Side-chain swaps in a minibinder against a dehydratase

The target is a dehydratase from Actinomycetes.

Target sequence: MSTKLATPQELLSLGRVELGTSSWVQITQEQVNEFADATGDRQWIHIDTERAKSGPFGGTIVHGYLTLALAPAFLDEVLEIASYDAVLNYGVNKVRFPAPLHVGARVRGHVTLLSAKLRDKGTVEATYGIKYEIEGKDRPPCAAESVYLYQ

Starting binder sequence: DDFGDYTNEDNPATRAYIEETAAVVRAFIERLRSPEGPLSTEQMVADWTNFARYFMNEYLKPGSPYYDFFAEAFAELIAILKEKIRRRNQ

Predicted complex (target, then binder):
Amino acid sequence: MSTKLATPQELLSLGRVELGTSSWVQITQEQVNEFADATGDRQWIHIDTERAKSGPFGGTIVHGYLTLALAPAFLDEVLEIASYDAVLNYGVNKVRFPAPLHVGARVRGHVTLLSAKLRDKGTVEATYGIKYEIEGKDRPPCAAESVYLYQ
Amino acid sequence: DDFGDYTNEDNPATRAYIEETAAVVRAFIERLRSPEGPLSTEQMVADWTNFARYFMNEYLKPGSPYYDFFAEAFAELIAILKEKIRRRNQ
């Protein structure tokens, strides 16, 4: 399910509504290692595959922030806005990581428009709820409330 | 509520995680006792000790039915790891 709009102003009239569900993505060990290098978060639970096998997770797990970072791609997949001058990933109101996401598992995002409001100078502020799903599991690896500004 | 307190054992999702962790701990103890089980290392001792401290502090309340179970299970797990190292070094 996906949603197509002509302009960001149309978000103002939708109310709370489900925008769509992304395709499945698989997070690879290579991606996790690249994220670790980029951020400096090189904790063994993410990158040391041999150590992780005998640890409490039974294998490496994806960084919580890497999981969160998938949100823009999920949103872009489920919501197309044909015309706007600029978009800013403004912030995250809330985020939780209820379950570990094992490297190699498939994950997708369920995106809901929670609210939209008009700011000064015609800027549209949209708040999206993104609930992540691990294939075959009910407990989400991440839930986030993301805020975008459109001009 | 996707943003509830996921460290509170009254939260059903937290209880599910605690039960999953109990299963993981018991399964690992079984693996360690198996003749085909993994070799124990000082790093494994450190990793499980740190996880036990973290898990007990963040997810469990003293006096809850889960607390005593995990205190005993982690102690058993770590003791097995240490004994396997001791036997190998003889």

Every structure and binding outcome here is a computed prediction, with no measurement behind it.

1. The first trial makes the swaps F3D and Y6F in the binder's opening loop. F3 lies against target strand residues K94, V95, R96, A143, A144 and E145, while Y6 touches target P98. Compared with the starting design, the pair is predicted to reduce affinity, so the start remains the running best. F6 adds contacts with target R96 and R139, but D3 holds nothing steadily. Losing the F3 ring probably outweighs the gain.

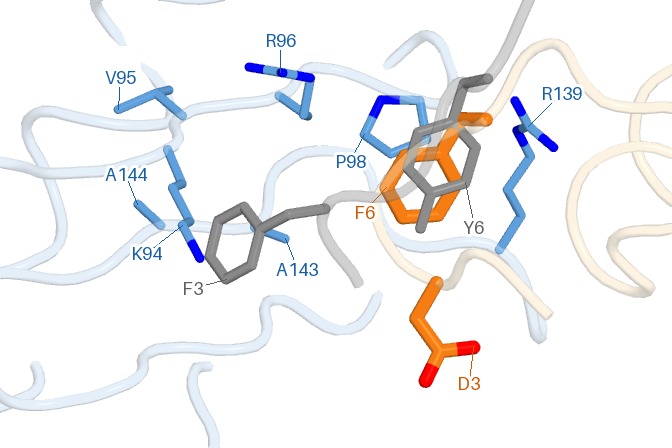
Y6F and F3D near target K94, R96, P98 and R139, with old side chains gray, new ones orange and target residues blue. Throughout, dashed lines are the polar contacts of just the one model drawn; the text goes by what most predictions agree on, which may be fewer bonds.

2. This trial combines G4Q, F28L, M44S and W48Y. Loop residue G4 has no steady target contact, while F28 in helix 1 and M44 in helix 2 touch target S54. W48, also in helix 2, hydrogen-bonds to that serine's backbone and rests against target G55 and P56. The computed outcome is strongly negative for binding. No reliable bound arrangement emerges, perhaps because three side chains facing one target patch shrink together.

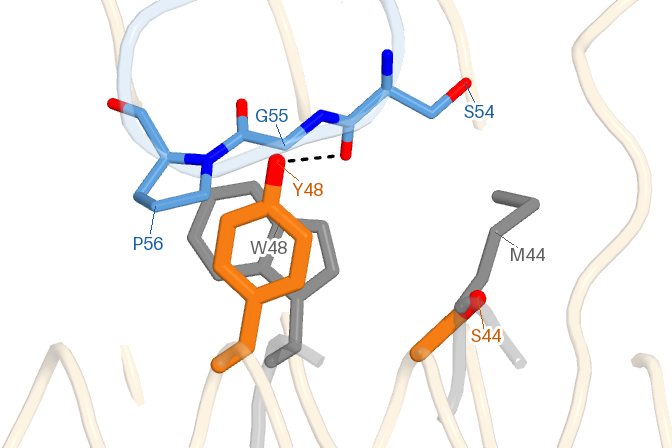
W48Y and M44S with target S54, G55 and P56.

3. Next come D2R and F28Y. Loop residue D2 forms a salt bridge with target K131 and touches target A143, while F28 meets target S54. Predicted affinity goes down. R2 pairs with target E145 instead but sits near target R16, and Y28 hydrogen-bonds to the target S54 backbone. Repulsion between the arginines may cost more than the new contacts provide.

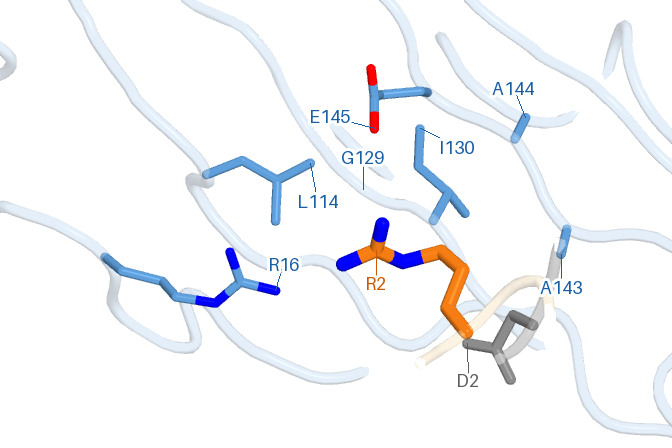
D2R with target R16, L114, A143 and E145.

4. The swaps are G4R, Y6F, A16L and Q43S. G4 and helix 1 residue A16 lack steady target partners, Y6 touches target P98, and Q43 in helix 2 touches target R51. The predicted verdict is a greatly impaired binder. The variant cannot be placed reliably on the target, so no contacts reveal which swap is responsible.

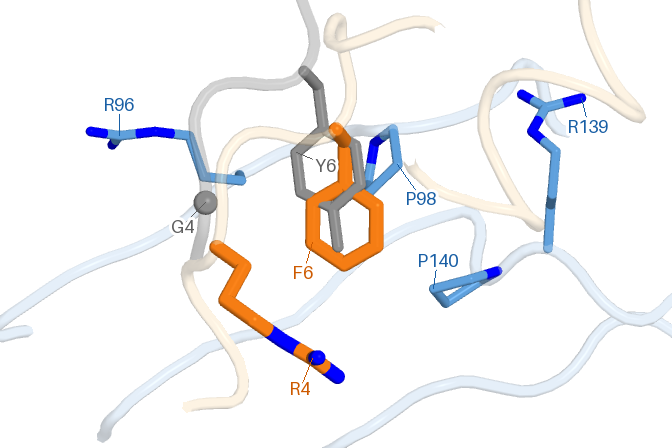
Y6F and G4R with target R96, P98, R139 and P140.

5. G4A accompanies D47W. G4 makes no lasting target contact, whereas D47 in helix 2 lies against target W44 and forms a salt bridge with target R51. The variant is expected to fall far short of the running best. Its placement is uncertain. A bulky, neutral tryptophan cannot keep the salt bridge, although losing the flexible glycine may also matter, as in trials 2 and 4.

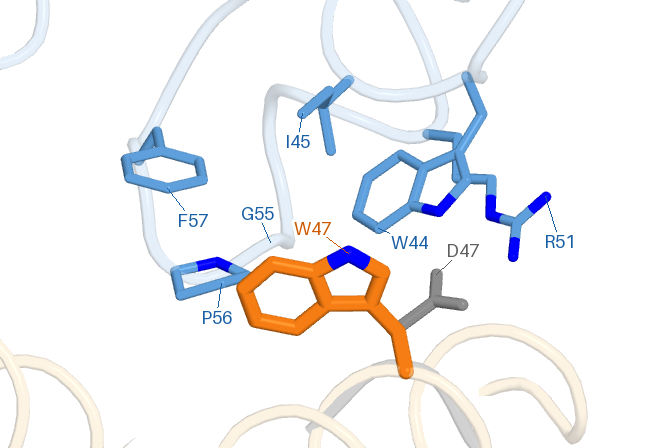
D47W laid onto the earlier design's pose, with target W44, I45 and R51.

6. This trial makes F3Q, A13Y, F28N and W48L. F3 covers the target strands, A13 in helix 1 grazes target R139, and F28 and W48 meet the patch around target S54. Modelling suggests much poorer binding. No convincing complex forms, plausibly because aromatic rings disappear from two parts of the interface at once.

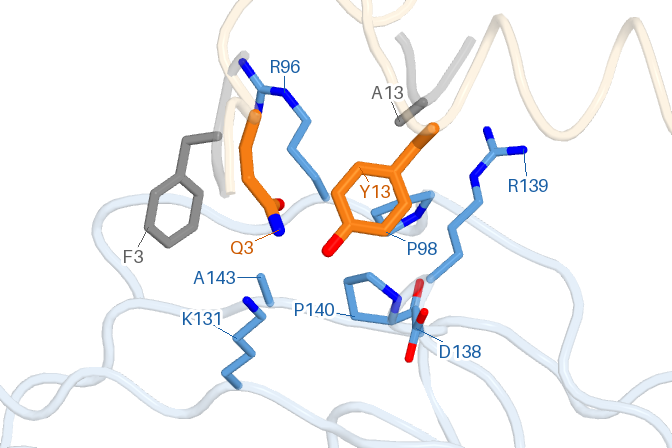
F3Q and A13Y laid onto the earlier design's pose, with target R96, R139 and A143.

7. V24R changes a helix 1 residue that only brushes target P56. The swap is predicted to enhance affinity, and the variant becomes the running best. R24 lies against target F57, suggesting that the longer side chain spans a gap to this loop that valine cannot.

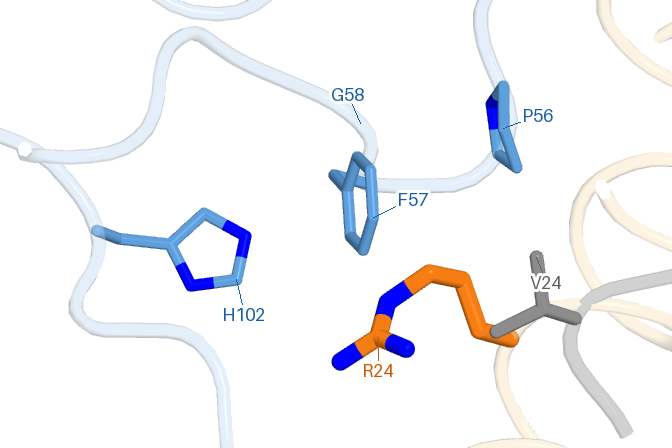
V24R with target P56, F57, G58 and H102.

8. Y6F is now tried alone. In the running best, Y6 touches target P98, R139 and P140, and its backbone hydrogen-bonds to that arginine. The computed outcome is about flat, and the swap is not kept. F6 retains the backbone bond and most of the packing, so the hydroxyl seems dispensable. This also points to F3D as the harmful swap in trial 1.

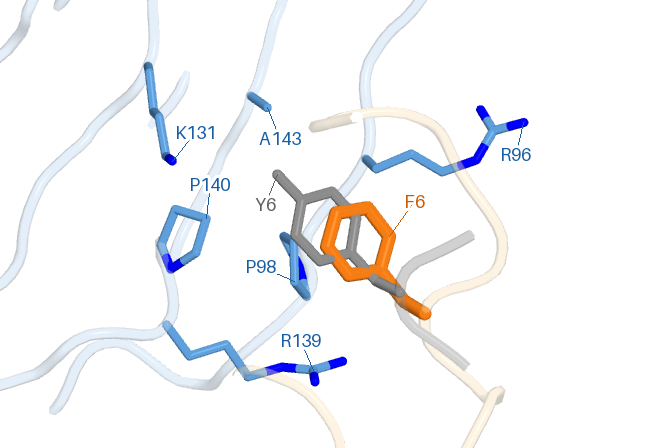
Y6F with target R96, P98, R139 and P140.

9. Y6F returns with T21Y, T49I and G63S. Y6 sits as before, while T21 in helix 1, T49 in helix 2 and loop residue G63 have no steady target contacts. Predicted affinity goes up, and all four swaps enter the running best. Y21 now meets target F57, and binder R24 switches to hydrogen-bonding with that residue's backbone. F6 keeps its backbone bond, I49 and S63 find no target partner, and binder F28 and R31 lose their contacts with target S54 and K53. The new aromatic pairing is a plausible source of the gain, though T21Y is not tested alone.

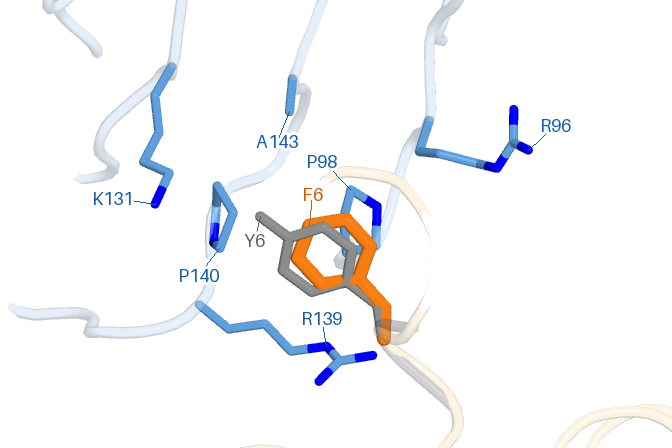
Y6F with target P98, R139, P140 and A143.

10. T7N is paired with Y17F. Loop residue T7 has no steady target partner, and Y17 in helix 1 rests against target A99, P100 and R139. The predicted verdict is an improved binder, and both swaps are carried forward. N7 hydrogen-bonds to target R139, while F17 keeps the tyrosine's contacts. The added bond, a less polar ring beside alanine and proline, or both may help.

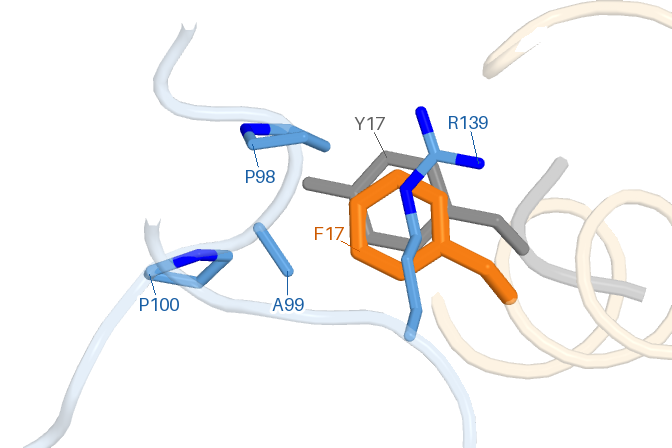
Y17F with target P98, A99, P100 and R139.

11. The swaps are F3V, E20L, D47N and F51V. F3 covers the target strands, E20 in helix 1 and D47 form salt bridges with target K137 and R51 respectively, and F51 in helix 2 touches target P56 and F57. The variant is expected to bind far more weakly than the running best. It has no dependable bound position, probably reflecting the combined loss of rings and negative charges.

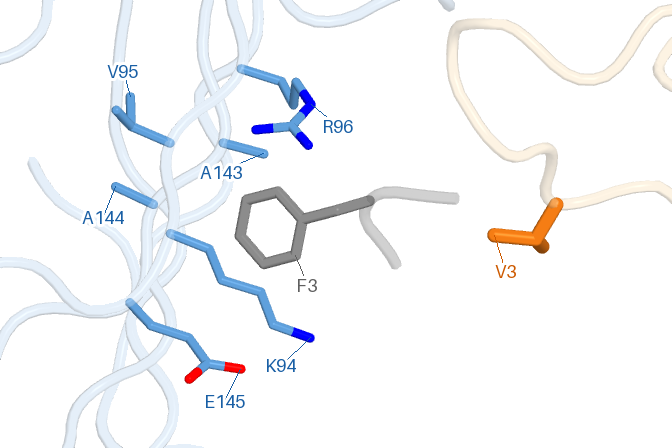
F3V laid onto the earlier design's pose, with target K94, V95, R96 and A143.

12. This trial combines F3D, A13L, F17M and Y21M. F3 lies on the target strands, A13 skims target D138, F17 meets target A99, P100 and R139, and Y21 meets target F57. Computation suggests much poorer binding. The complex is too uncertain to read, but aspartate and flexible methionines may be poor substitutes for flat, rigid rings.

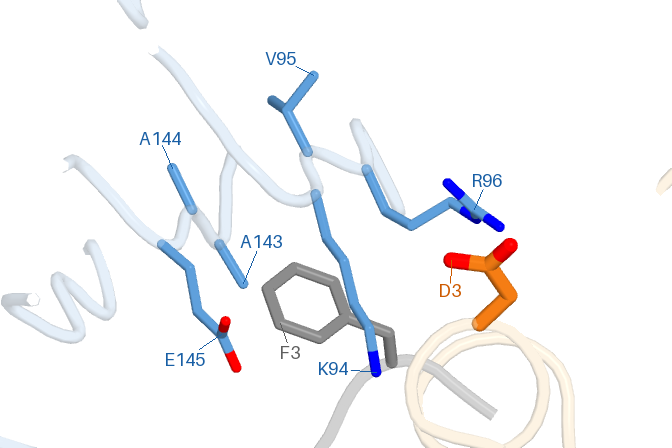
F3D laid onto the earlier design's pose, with target K94, R96, A143 and E145.

13. F6D comes with A23G. F6 touches target R96, P98, P140 and A143, while A23 in helix 1 has no steady target contact. The pair is predicted to roughly preserve affinity, and the running best stands. D6 keeps the backbone bond to target R139 and the contact with target P98, and forms a salt bridge with target R96. That charge pair may offset the lost packing.

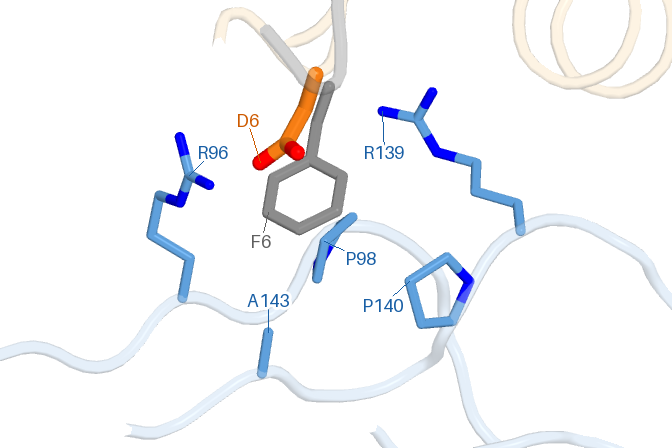
F6D with target R96, P98, R139 and P140.

14. E58A changes a helix 2 residue with no steady target contact. The computed outcome is essentially flat, and the swap is not adopted. A58 makes no contact either, which probably explains the indifference.

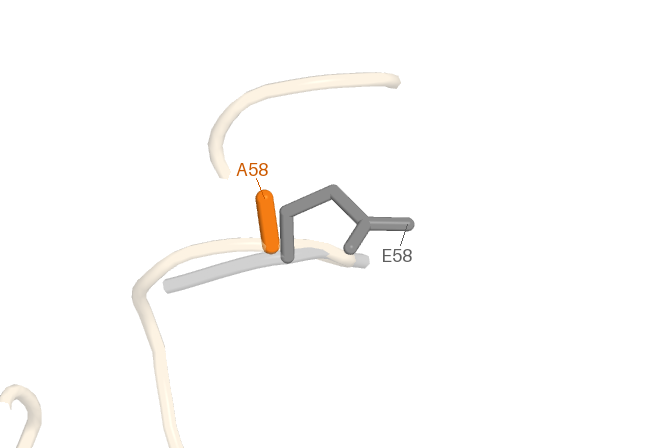
E58A, with no target residue close enough to be drawn.

15. Q43I and F51D both alter helix 2, where Q43 touches target R51 and F51 lies against target P56 and F57. Predicted affinity drops sharply. No trustworthy placement is found. A carboxylate likely suits the nonpolar proline and phenylalanine rings poorly, though Q43I may contribute.

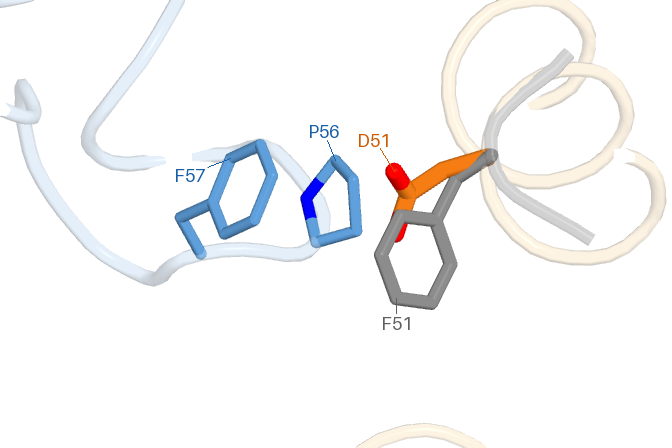
F51D with target P56 and F57.

16. F6Q and F51V replace the rings that meet the target around P98 and at P56 and F57, respectively. The predicted verdict is a severely impaired binder, with no well-defined position on the target. Since position 6 tolerates losing its ring in trial 13, suspicion falls on F51V, although glutamine cannot make aspartate's salt bridge.

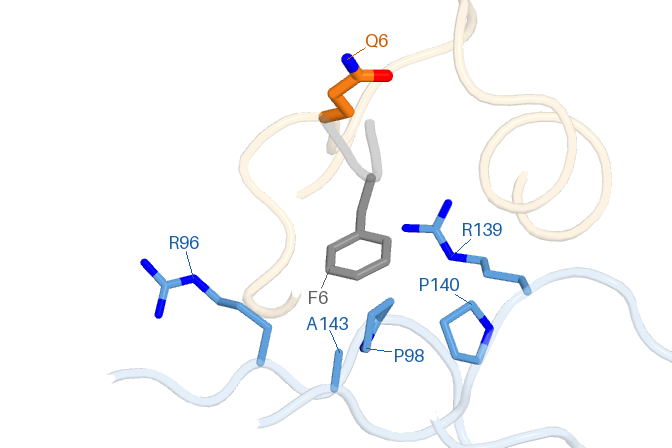
F6Q laid onto the earlier design's pose, with target R96, P98 and R139.

17. The swaps are D1Q, F3Y, F51V and Y59I. D1, at the binder's tip, grazes target K94, and Y59 in helix 2 grazes target F97, P98 and R139. F3 covers the target strands, and F51 meets target P56 and F57. The variant is expected to fall far below the running best in binding. Y3 hydrogen-bonds to the target A144 backbone but leaves target K94, V95 and R96, while Q1 and I59 make only glancing contacts. V51 loses target F57, and binder W48 loses target S54 and G55. New contacts elsewhere with target R139 and P56 apparently cannot repay these losses.

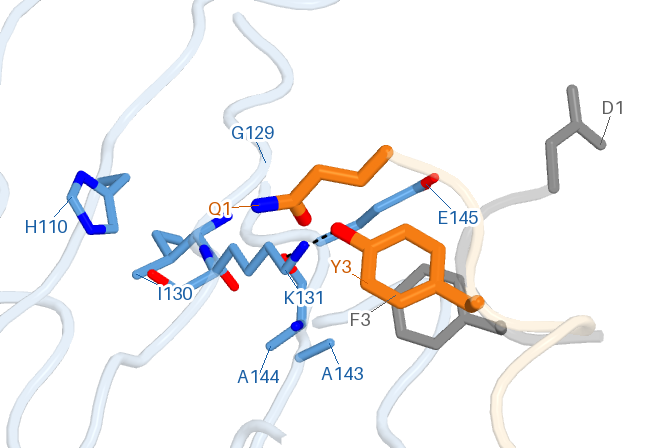
F3Y and D1Q with target K131, A143, A144 and E145.

The overall best is the design from trial 10, which is predicted to bind far better than the start and has a confidently modelled interface. It carries Y6F, T7N, Y17F, T21Y, V24R, T49I and G63S.

Final binder sequence: DDFGDFNNEDNPATRAFIEEYAARVRAFIERLRSPEGPLSTEQMVADWINFARYFMNEYLKPSSPYYDFFAEAFAELIAILKEKIRRRNQ

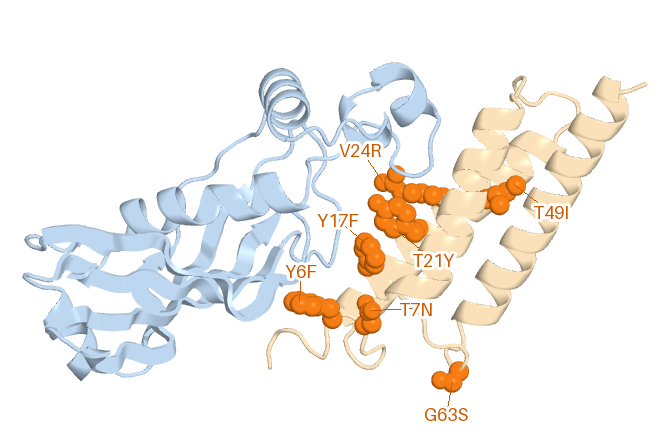
The whole final complex, with the target pale blue, the binder pale orange and side chains that differ from the start as orange spheres.

Against this target, the predictions favor aromatic packing supported by polar contacts. In the binder's opening loop, they favor phenylalanine at position 3, across the target strands around V95 and A144. Position 6 bonds to target R139 through its backbone and accepts tyrosine, phenylalanine or apparently aspartate, while binder N7 adds a hydrogen bond to the same arginine.

In helix 1, the favored design places F17 against target A99 and P100, E20 by target K137, and Y21 and R24 at target F57. Only the arginine's predicted benefit is shown by a single swap. In helix 2, it keeps the large rings of W48 and F51 on the target stretch from S54 to F57, M44 against target S54, and Q43 and the acidic D47 at target R51.

The predictions argue against shrinking the rings at binder positions 3, 48 and 51, removing the acids at 20 and 47, placing a positive charge near target R16, and possibly replacing binder G4. Each of these cautions is an inference from swaps made in combination.